# Designing a nanobody against a DUF7574 domain-containing protein

The target, a DUF7574 domain-containing protein from unclassified Caudoviricetes: MALVTKFNYETMTNEAVPGTEDFIAVHDFYGGGYDWSSFHAYYSPSARRFFWYTDSGCSCYGPMESVDSIGDFEVGSREDLIRAWNAWAVVTRDYDVTLDEKISGALEIRRFKEAA

The starting nanobody, numbered sequentially along its chain: EVQLQESGGGLVQAGGSLRLSCAASGSTSRIYRTGWYRQAPGKQREVVAVINAGGKTGYVDSVKGRFTISRDNAKNTVYLQMNSLKPEDTAVYYCNVPTGVSPDDEEWGKGTLVTVSS

The two are predicted to dock like this:
Amino acid sequence: MALVTKFNYETMTNEAVPGTEDFIAVHDFYGGGYDWSSFHAYYSPSARRFFWYTDSGCSCYGPMESVDSIGDFEVGSREDLIRAWNAWAVVTRDYDVTLDEKISGALEIRRFKEAA
Amino acid sequence: EVQLQESGGGLVQAGGSLRLSCAASGSTSRIYRTGWYRQAPGKQREVVAVINAGGKTGYVDSVKGRFTISRDNAKNTVYLQMNSLKPEDTAVYYCNVPTGVSPDDEEWGKGTLVTVSS
Repeated sequence: MALVTKFNYETMTNEAVPGTEDFIAVHDFYGGGYDWSSFHAYYSPSARRFFWYTDSGCSCYGPMESVDSIGDFEVGSREDLIRAWNAWAVVTRDYDVTLDEKISGALEIRRFKEAA
Repeated sequence: EVQLQESGGGLVQAGGSLRLSCAASGSTSRIYRTGWYRQAPGKQREVVAVINAGGKTGYVDSVKGRFTISRDNAKNTVYLQMNSLKPEDTAVYYCNVPTGVSPDDEEWGKGTLVTVSS
């Protein structure tokens, strides 16, 4: 059951992004209107590491359309992910992430229970 | 928080045409891909055509050359022009948009019935 997928227009199916087959959702944030920004965070039990990807676009493109493999993700510890989320939430160009949303996102990452 | 409403279904003779519409409302600025699916009696739901926000399209082989998917961004509406209809095209047609990266993160319309008589 792949959580991270990309639509393949030749096969007309959603296909797992290579290397992400065991990802568990940690934090998922969308902000903005026509010009959107997003932050996607996962945990890999096999790698024992957190992975995240930030994206932005307009009505022309969807999130994750440029992702081809696990190598396109940032990777690190829980603390690395918290720092990345906090930094991203402050500097996101097209949107204000509210203080409550920033705090809530950091808490969600902190409270995530790593699978065995 | 996206709501989808299909319209344009009906009864048509083989060889005829119909145009289906999928109107989106709610949080529509985040819609990046819309798909048409269909479910015939006793069969599993299948993809028919897909269009992304940039206009890239895909079709299942059984409808290529007969069906055309298009979008009107100003109206938040996606269309399916169905030409040269065959009895095997008889189905309930649904539109669908992803709402996240997981396969389960999606919204469906309620469907519109297309009946093609021989």

All structures and binding outcomes here are computer predictions, not measurements.

## The CDR1 and CDR3 loops

Trial 1 makes three mutations in the binder: Tyr32→Phe, Val101→Phe and Ser102→Tyr. Tyr32 lies against target residues Tyr61, Gly62 and Pro63, Val101 meets target Thr5 and Met64, and Ser102 grazes target Leu3. The combination seems to help predicted binding and becomes the best design so far. On the target, Phe32 keeps Gly62 and Pro63, Phe101 reaches Asp28, Tyr30, His40 and Pro63, and Tyr102 covers Leu3 and Ala25. The added rings may bury more surface, though no single mutation can take the credit.

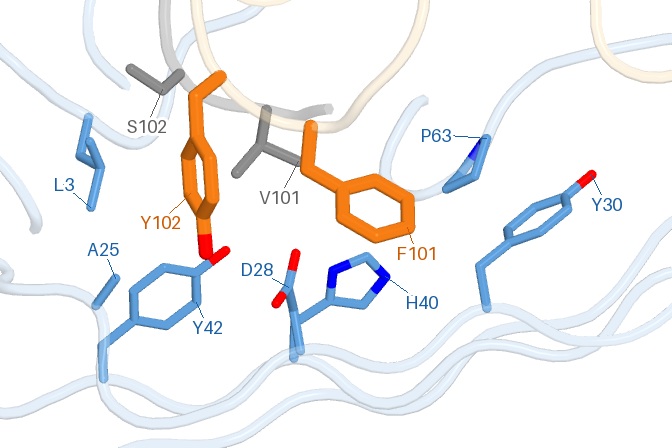
Val101→Phe and Ser102→Tyr, with old side chains gray, new ones orange and target residues, including Leu3, Asp28 and His40, blue. Only one of the repeated predictions is pictured each time, with dashes for its possible hydrogen bonds; the description keeps to bonds found in a majority of the models.

Trial 2 tries Ser29→Arg, where the serine only brushes target Gly33 and Tyr34. Predicted affinity is neither gained nor lost, so serine stays. The arginine rests on target Gly33, which has no side chain to pair with it.

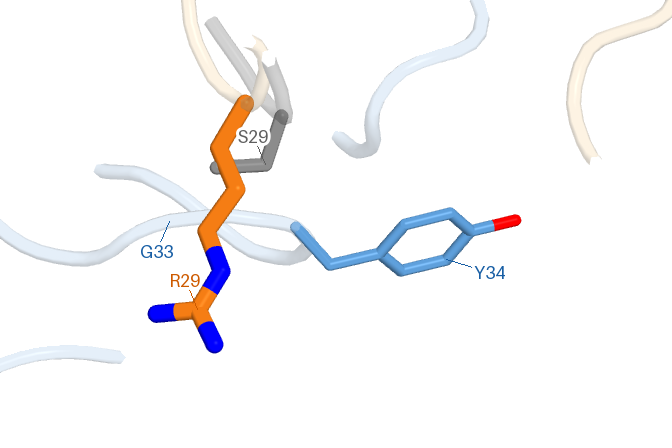
Ser29→Arg beside target Gly33 and Tyr34.

Trial 3, Arg33→Gly, removes a side chain lying on target Phe7. Computationally, this binder compares unfavorably with the best design so far and is set aside. It has no reliable pose, perhaps because glycine both gives up the contact and loosens CDR1.

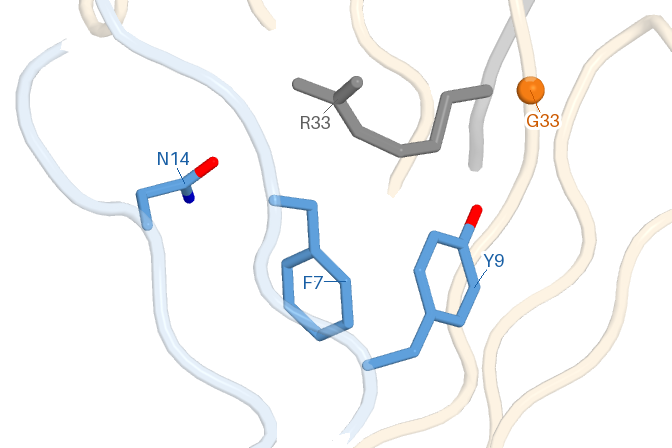
Arg33→Gly near target Phe7, Tyr9 and Asn14.

## CDR2 and the neighboring CDR1

Trial 4 makes Val50→Glu in CDR2, where the valine sits against target Phe7, Tyr9 and Met12. The model says this is probably a better binder, and it is carried forward. Glu50 touches the same residues, while binder Phe32 gains target Tyr30 and Tyr61, and binder Asn52 gains target Tyr9. The interface may settle more snugly, but the contacts do not explain why an acid suits this greasy patch.

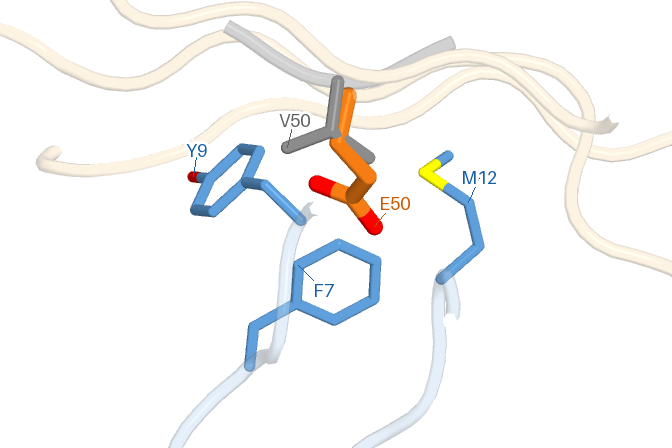
Val50→Glu against target Phe7, Tyr9 and Met12.

Trial 5 pairs Phe32→Tyr with Gly54→Thr. Phe32 now nestles among target Tyr30, Trp36, Tyr61, Gly62 and Pro63, and Gly54 makes a backbone hydrogen bond with target Cys60. The pair seems to hurt predicted binding and is dropped. Tyr32 loses target Tyr30 and Trp36, and Thr54 loses the hydrogen bond. Either an extra hydroxyl among the rings or a branched residue in the CDR2 turn could be responsible.

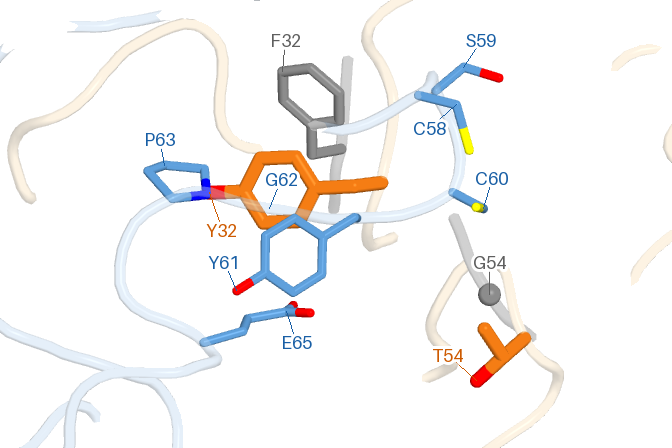
Phe32→Tyr and Gly54→Thr along the target loop from Cys58 to Glu65.

Trial 6 combines Arg30→Pro and Phe101→Ser. Both old residues touch target Tyr30, and Phe101 also covers target Asp28, His40 and Pro63. As a result of these mutations, predicted affinity rises, and both are kept. Pro30 meets target Tyr34 and Ser59, while Ser101 hydrogen-bonds to target Asp28 and His40. Proline may steady CDR1, and a small hydroxyl may suit those polar partners better than a ring does, but the two effects cannot be separated.

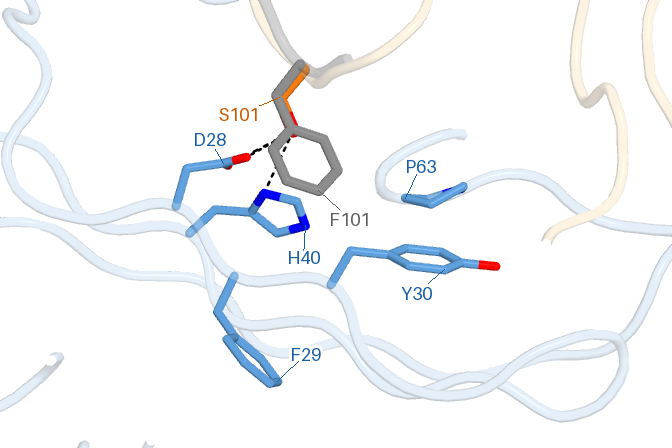
Phe101→Ser near target Asp28, Tyr30 and His40.

Trial 7 tests Gly54→Arg alone, with the glycine now only skimming target Cys60. In the calculation it binds less well than the best design so far, so glycine remains. Arg54 forms a salt bridge with target Glu65, but binder Ala53 loses target Tyr61. Together with the threonine variant, this suggests that the turn needs glycine's backbone freedom more than an extra contact.

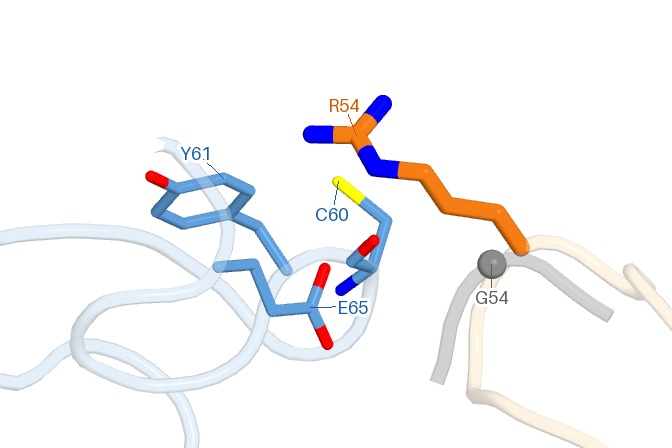
Gly54→Arg near target Cys60, Tyr61 and Glu65.

## CDR3 beside target Leu3 and Asp28

Trial 8 makes Tyr102→Thr, replacing a ring that spans target Leu3, Ala25 and Asp28. The prediction is for a much worse binder, and the mutation is discarded. Thr102 reaches only Leu3, and binder Ser101 loses its hydrogen bond to target His40. Threonine is probably too short to cover this surface.

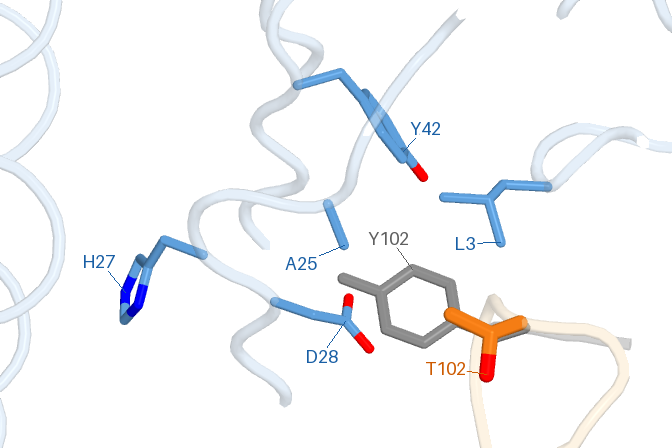
Tyr102→Thr near target Leu3, Ala25 and Asp28.

Trial 9 changes the flanking residues with Ser101→Thr and Pro103→Tyr. The serine bonds to target Asp28 and His40, and the proline leans on target Met1 and Leu3. This pair seems to hurt predicted binding badly and is not kept. Thr101 touches target Met64 instead, and Tyr103 finds no lasting partner. Threonine still has a hydroxyl, so the lost bonds may reflect a shifted loop, caused by either mutation.

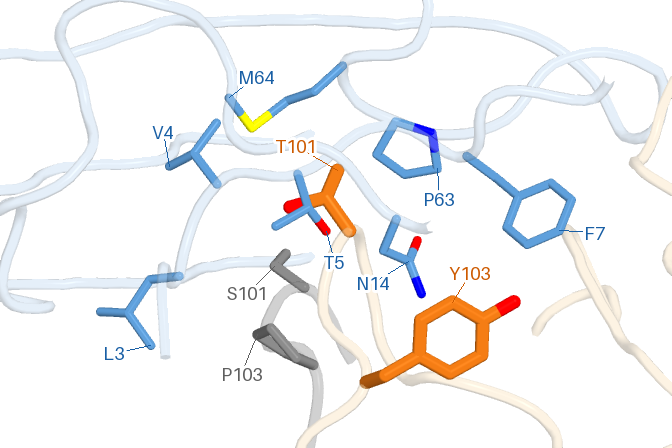
Ser101→Thr and Pro103→Tyr near target Leu3, Thr5 and Met64.

## Across the three loops

Trial 10 returns to Ser29→Arg, with the serine now resting on target Tyr30. Predicted affinity improves, making this the best design so far. Arg29 also lies on target Tyr30, and binder Arg33 regains the target Phe7 contact it lost in trial 6, although Ser101 gives up target His40. Arginine's long side chain and flat, charged tip can suit an aromatic ring. That partner was missing in trial 2, which may explain the different outcomes.

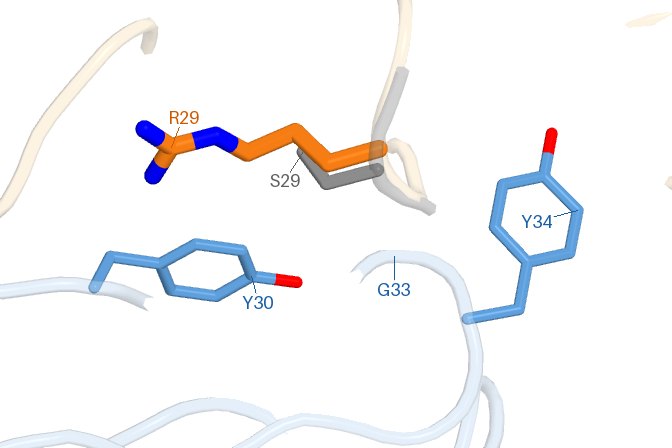
Ser29→Arg near target Tyr30, Gly33 and Tyr34.

Trial 11 combines Arg29→Phe, Ile51→Tyr and Thr57→Val. Arg29 lies on target Tyr30, while the two CDR2 residues hardly reach target Tyr9. Computed binding falls far below that of the best design so far, and all three are dropped. No dependable pose emerges, so the contacts cannot show which mutation is responsible.

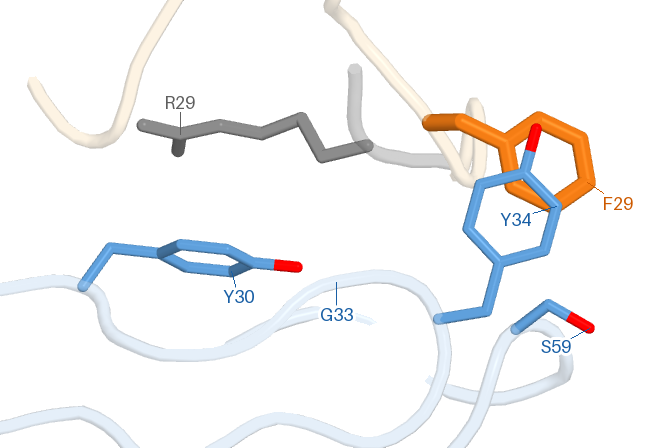
Arg29→Phe laid onto the earlier design's pose, near target Tyr30, Gly33 and Tyr34.

Trial 12 makes Ile51→Val and Pro103→Val. Ile51 grazes target Tyr9, and Pro103 sits against target Met1 and Leu3. By prediction this is probably a worse binder, so neither is retained. Val51 still grazes Tyr9, but Val103 loses proline's partners and only brushes target Thr5. As in trial 9, proline may be needed to hold CDR3 in shape, though neither trial isolates it.

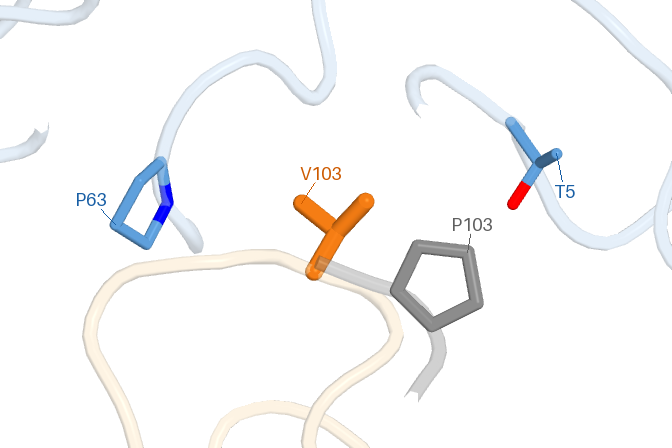
Pro103→Val near target Thr5 and Pro63, with the old binder laid onto the new pose.

Trial 13 tries Asn52→Trp, at a residue in faint contact with target Tyr9 and Glu65. The mutation seems to do great harm to modelled binding and is rejected. The model cannot place the binder with confidence. Light contact need not mean spare room, and tryptophan may simply be too bulky here.

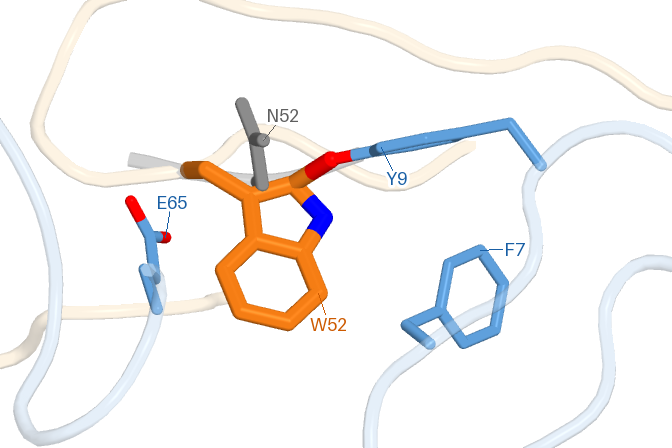
Asn52→Trp near target Phe7, Tyr9 and Glu65.

Trial 14, Phe32→Gly, removes the ring from among target Tyr30, Trp36, Tyr61, Gly62 and Pro63. Predicted affinity drops sharply, and phenylalanine stays. There is no convincing pose, consistent with the ring acting as a hydrophobic anchor.

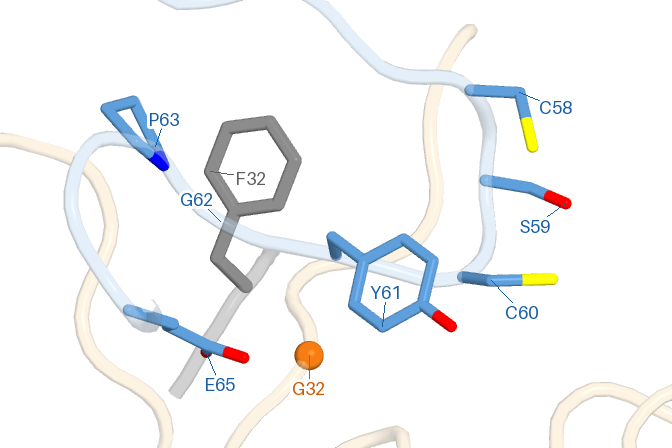
Phe32→Gly beside target Tyr61, Gly62 and Pro63.

Trial 15 makes Arg29→Leu, Gly58→Tyr and Tyr102→Ile. On the target, Arg29 touches Tyr30, Gly58 grazes Tyr9 and Met12, and Tyr102 spans Leu3, Ala25 and Asp28. Computationally, the variant compares very poorly with the best design so far and is abandoned. Its pose is uncertain. Losing the ring at 102 fits trial 8, but the other mutations may contribute.

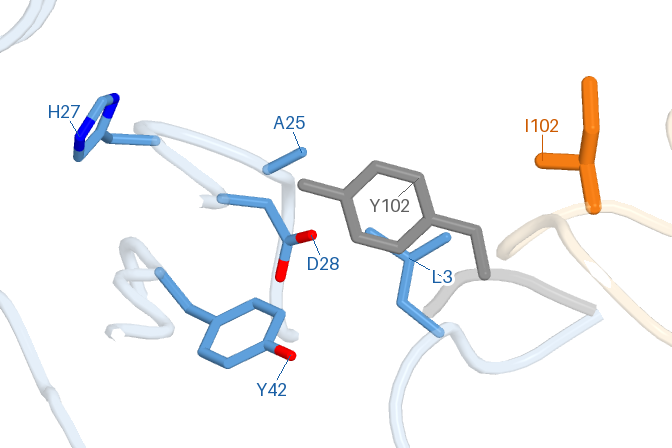
Tyr102→Ile laid onto the earlier design's pose, near target Leu3, Ala25 and Asp28.

Trial 16 pairs Thr28→Leu with Pro30→Phe. Thr28 just reaches target Gly33, while Pro30 sits on target Gly33 and Ser59. The model points to a far weaker binder, and the pair is dropped. Leu28 makes no stable contact, and Phe30 moves onto target Tyr30, which binder Phe32 loses. The new ring may be displacing the anchor from one of its partners.

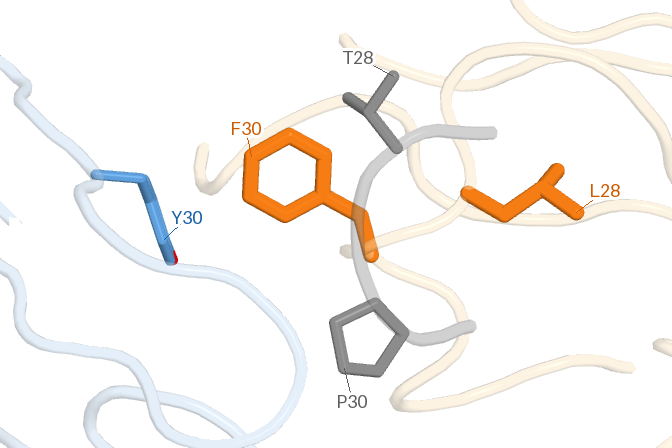
Pro30→Phe and Thr28→Leu near target Tyr30, with the old binder laid onto the new pose.

Trial 17 restores three starting residues with Arg29→Ser, Pro30→Arg and Ser101→Val. The outgoing residues contact target Tyr30, target Gly33 and Ser59, and target Asp28, respectively. The reversal seems to hurt predicted binding greatly and is not adopted. Arg30 takes over target Tyr30 from position 29, and Val101 touches target His40 and Pro63 but has no hydroxyl for Asp28. The replaced residues appear valuable as a group.

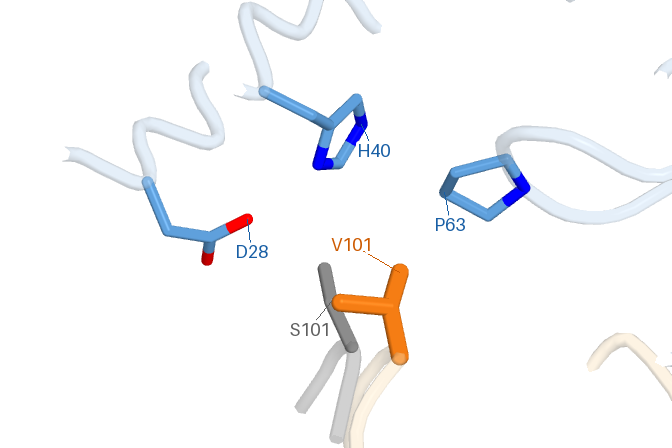
Ser101→Val near target Asp28, His40 and Pro63.

## What this target wants

The best design overall comes from trial 10 and carries Ser29→Arg, Arg30→Pro, Tyr32→Phe, Val50→Glu, Val101→Ser and Ser102→Tyr. Its predicted binding is far better than the starting design's, with moderate confidence in the modelled interface.

Its sequence is: EVQLQESGGGLVQAGGSLRLSCAASGSTRPIFRTGWYRQAPGKQREVVAEINAGGKTGYVDSVKGRFTISRDNAKNTVYLQMNSLKPEDTAVYYCNVPTGSYPDDEEWGKGTLVTVSS

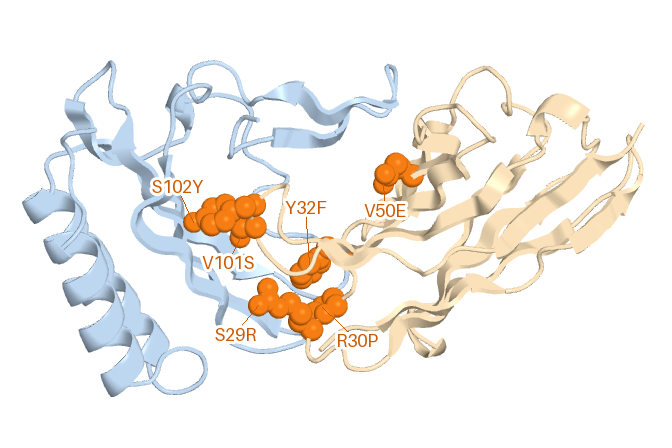
The final complex, with the target pale blue, the binder pale orange and side chains that differ from the start as orange spheres.

The predictions favor two aromatic anchors on the binder: Phe32 among target Tyr30, Trp36 and the Tyr61–Pro63 stretch, and Tyr102 across target Leu3, Ala25 and Asp28. They also favor long, charged side chains beside the target's rings, with Arg29 on Tyr30, Arg33 on Phe7, and Glu50 on Phe7, Tyr9 and Met12. Prolines at binder positions 30 and 103 and a small hydrogen-bonding serine at 101 look helpful too, although they were only changed alongside other residues.

The predictions argue against shrinking either anchor, stripping away Arg33, adding bulk at binder position 52 or replacing Gly54, even when the replacement offers a salt bridge.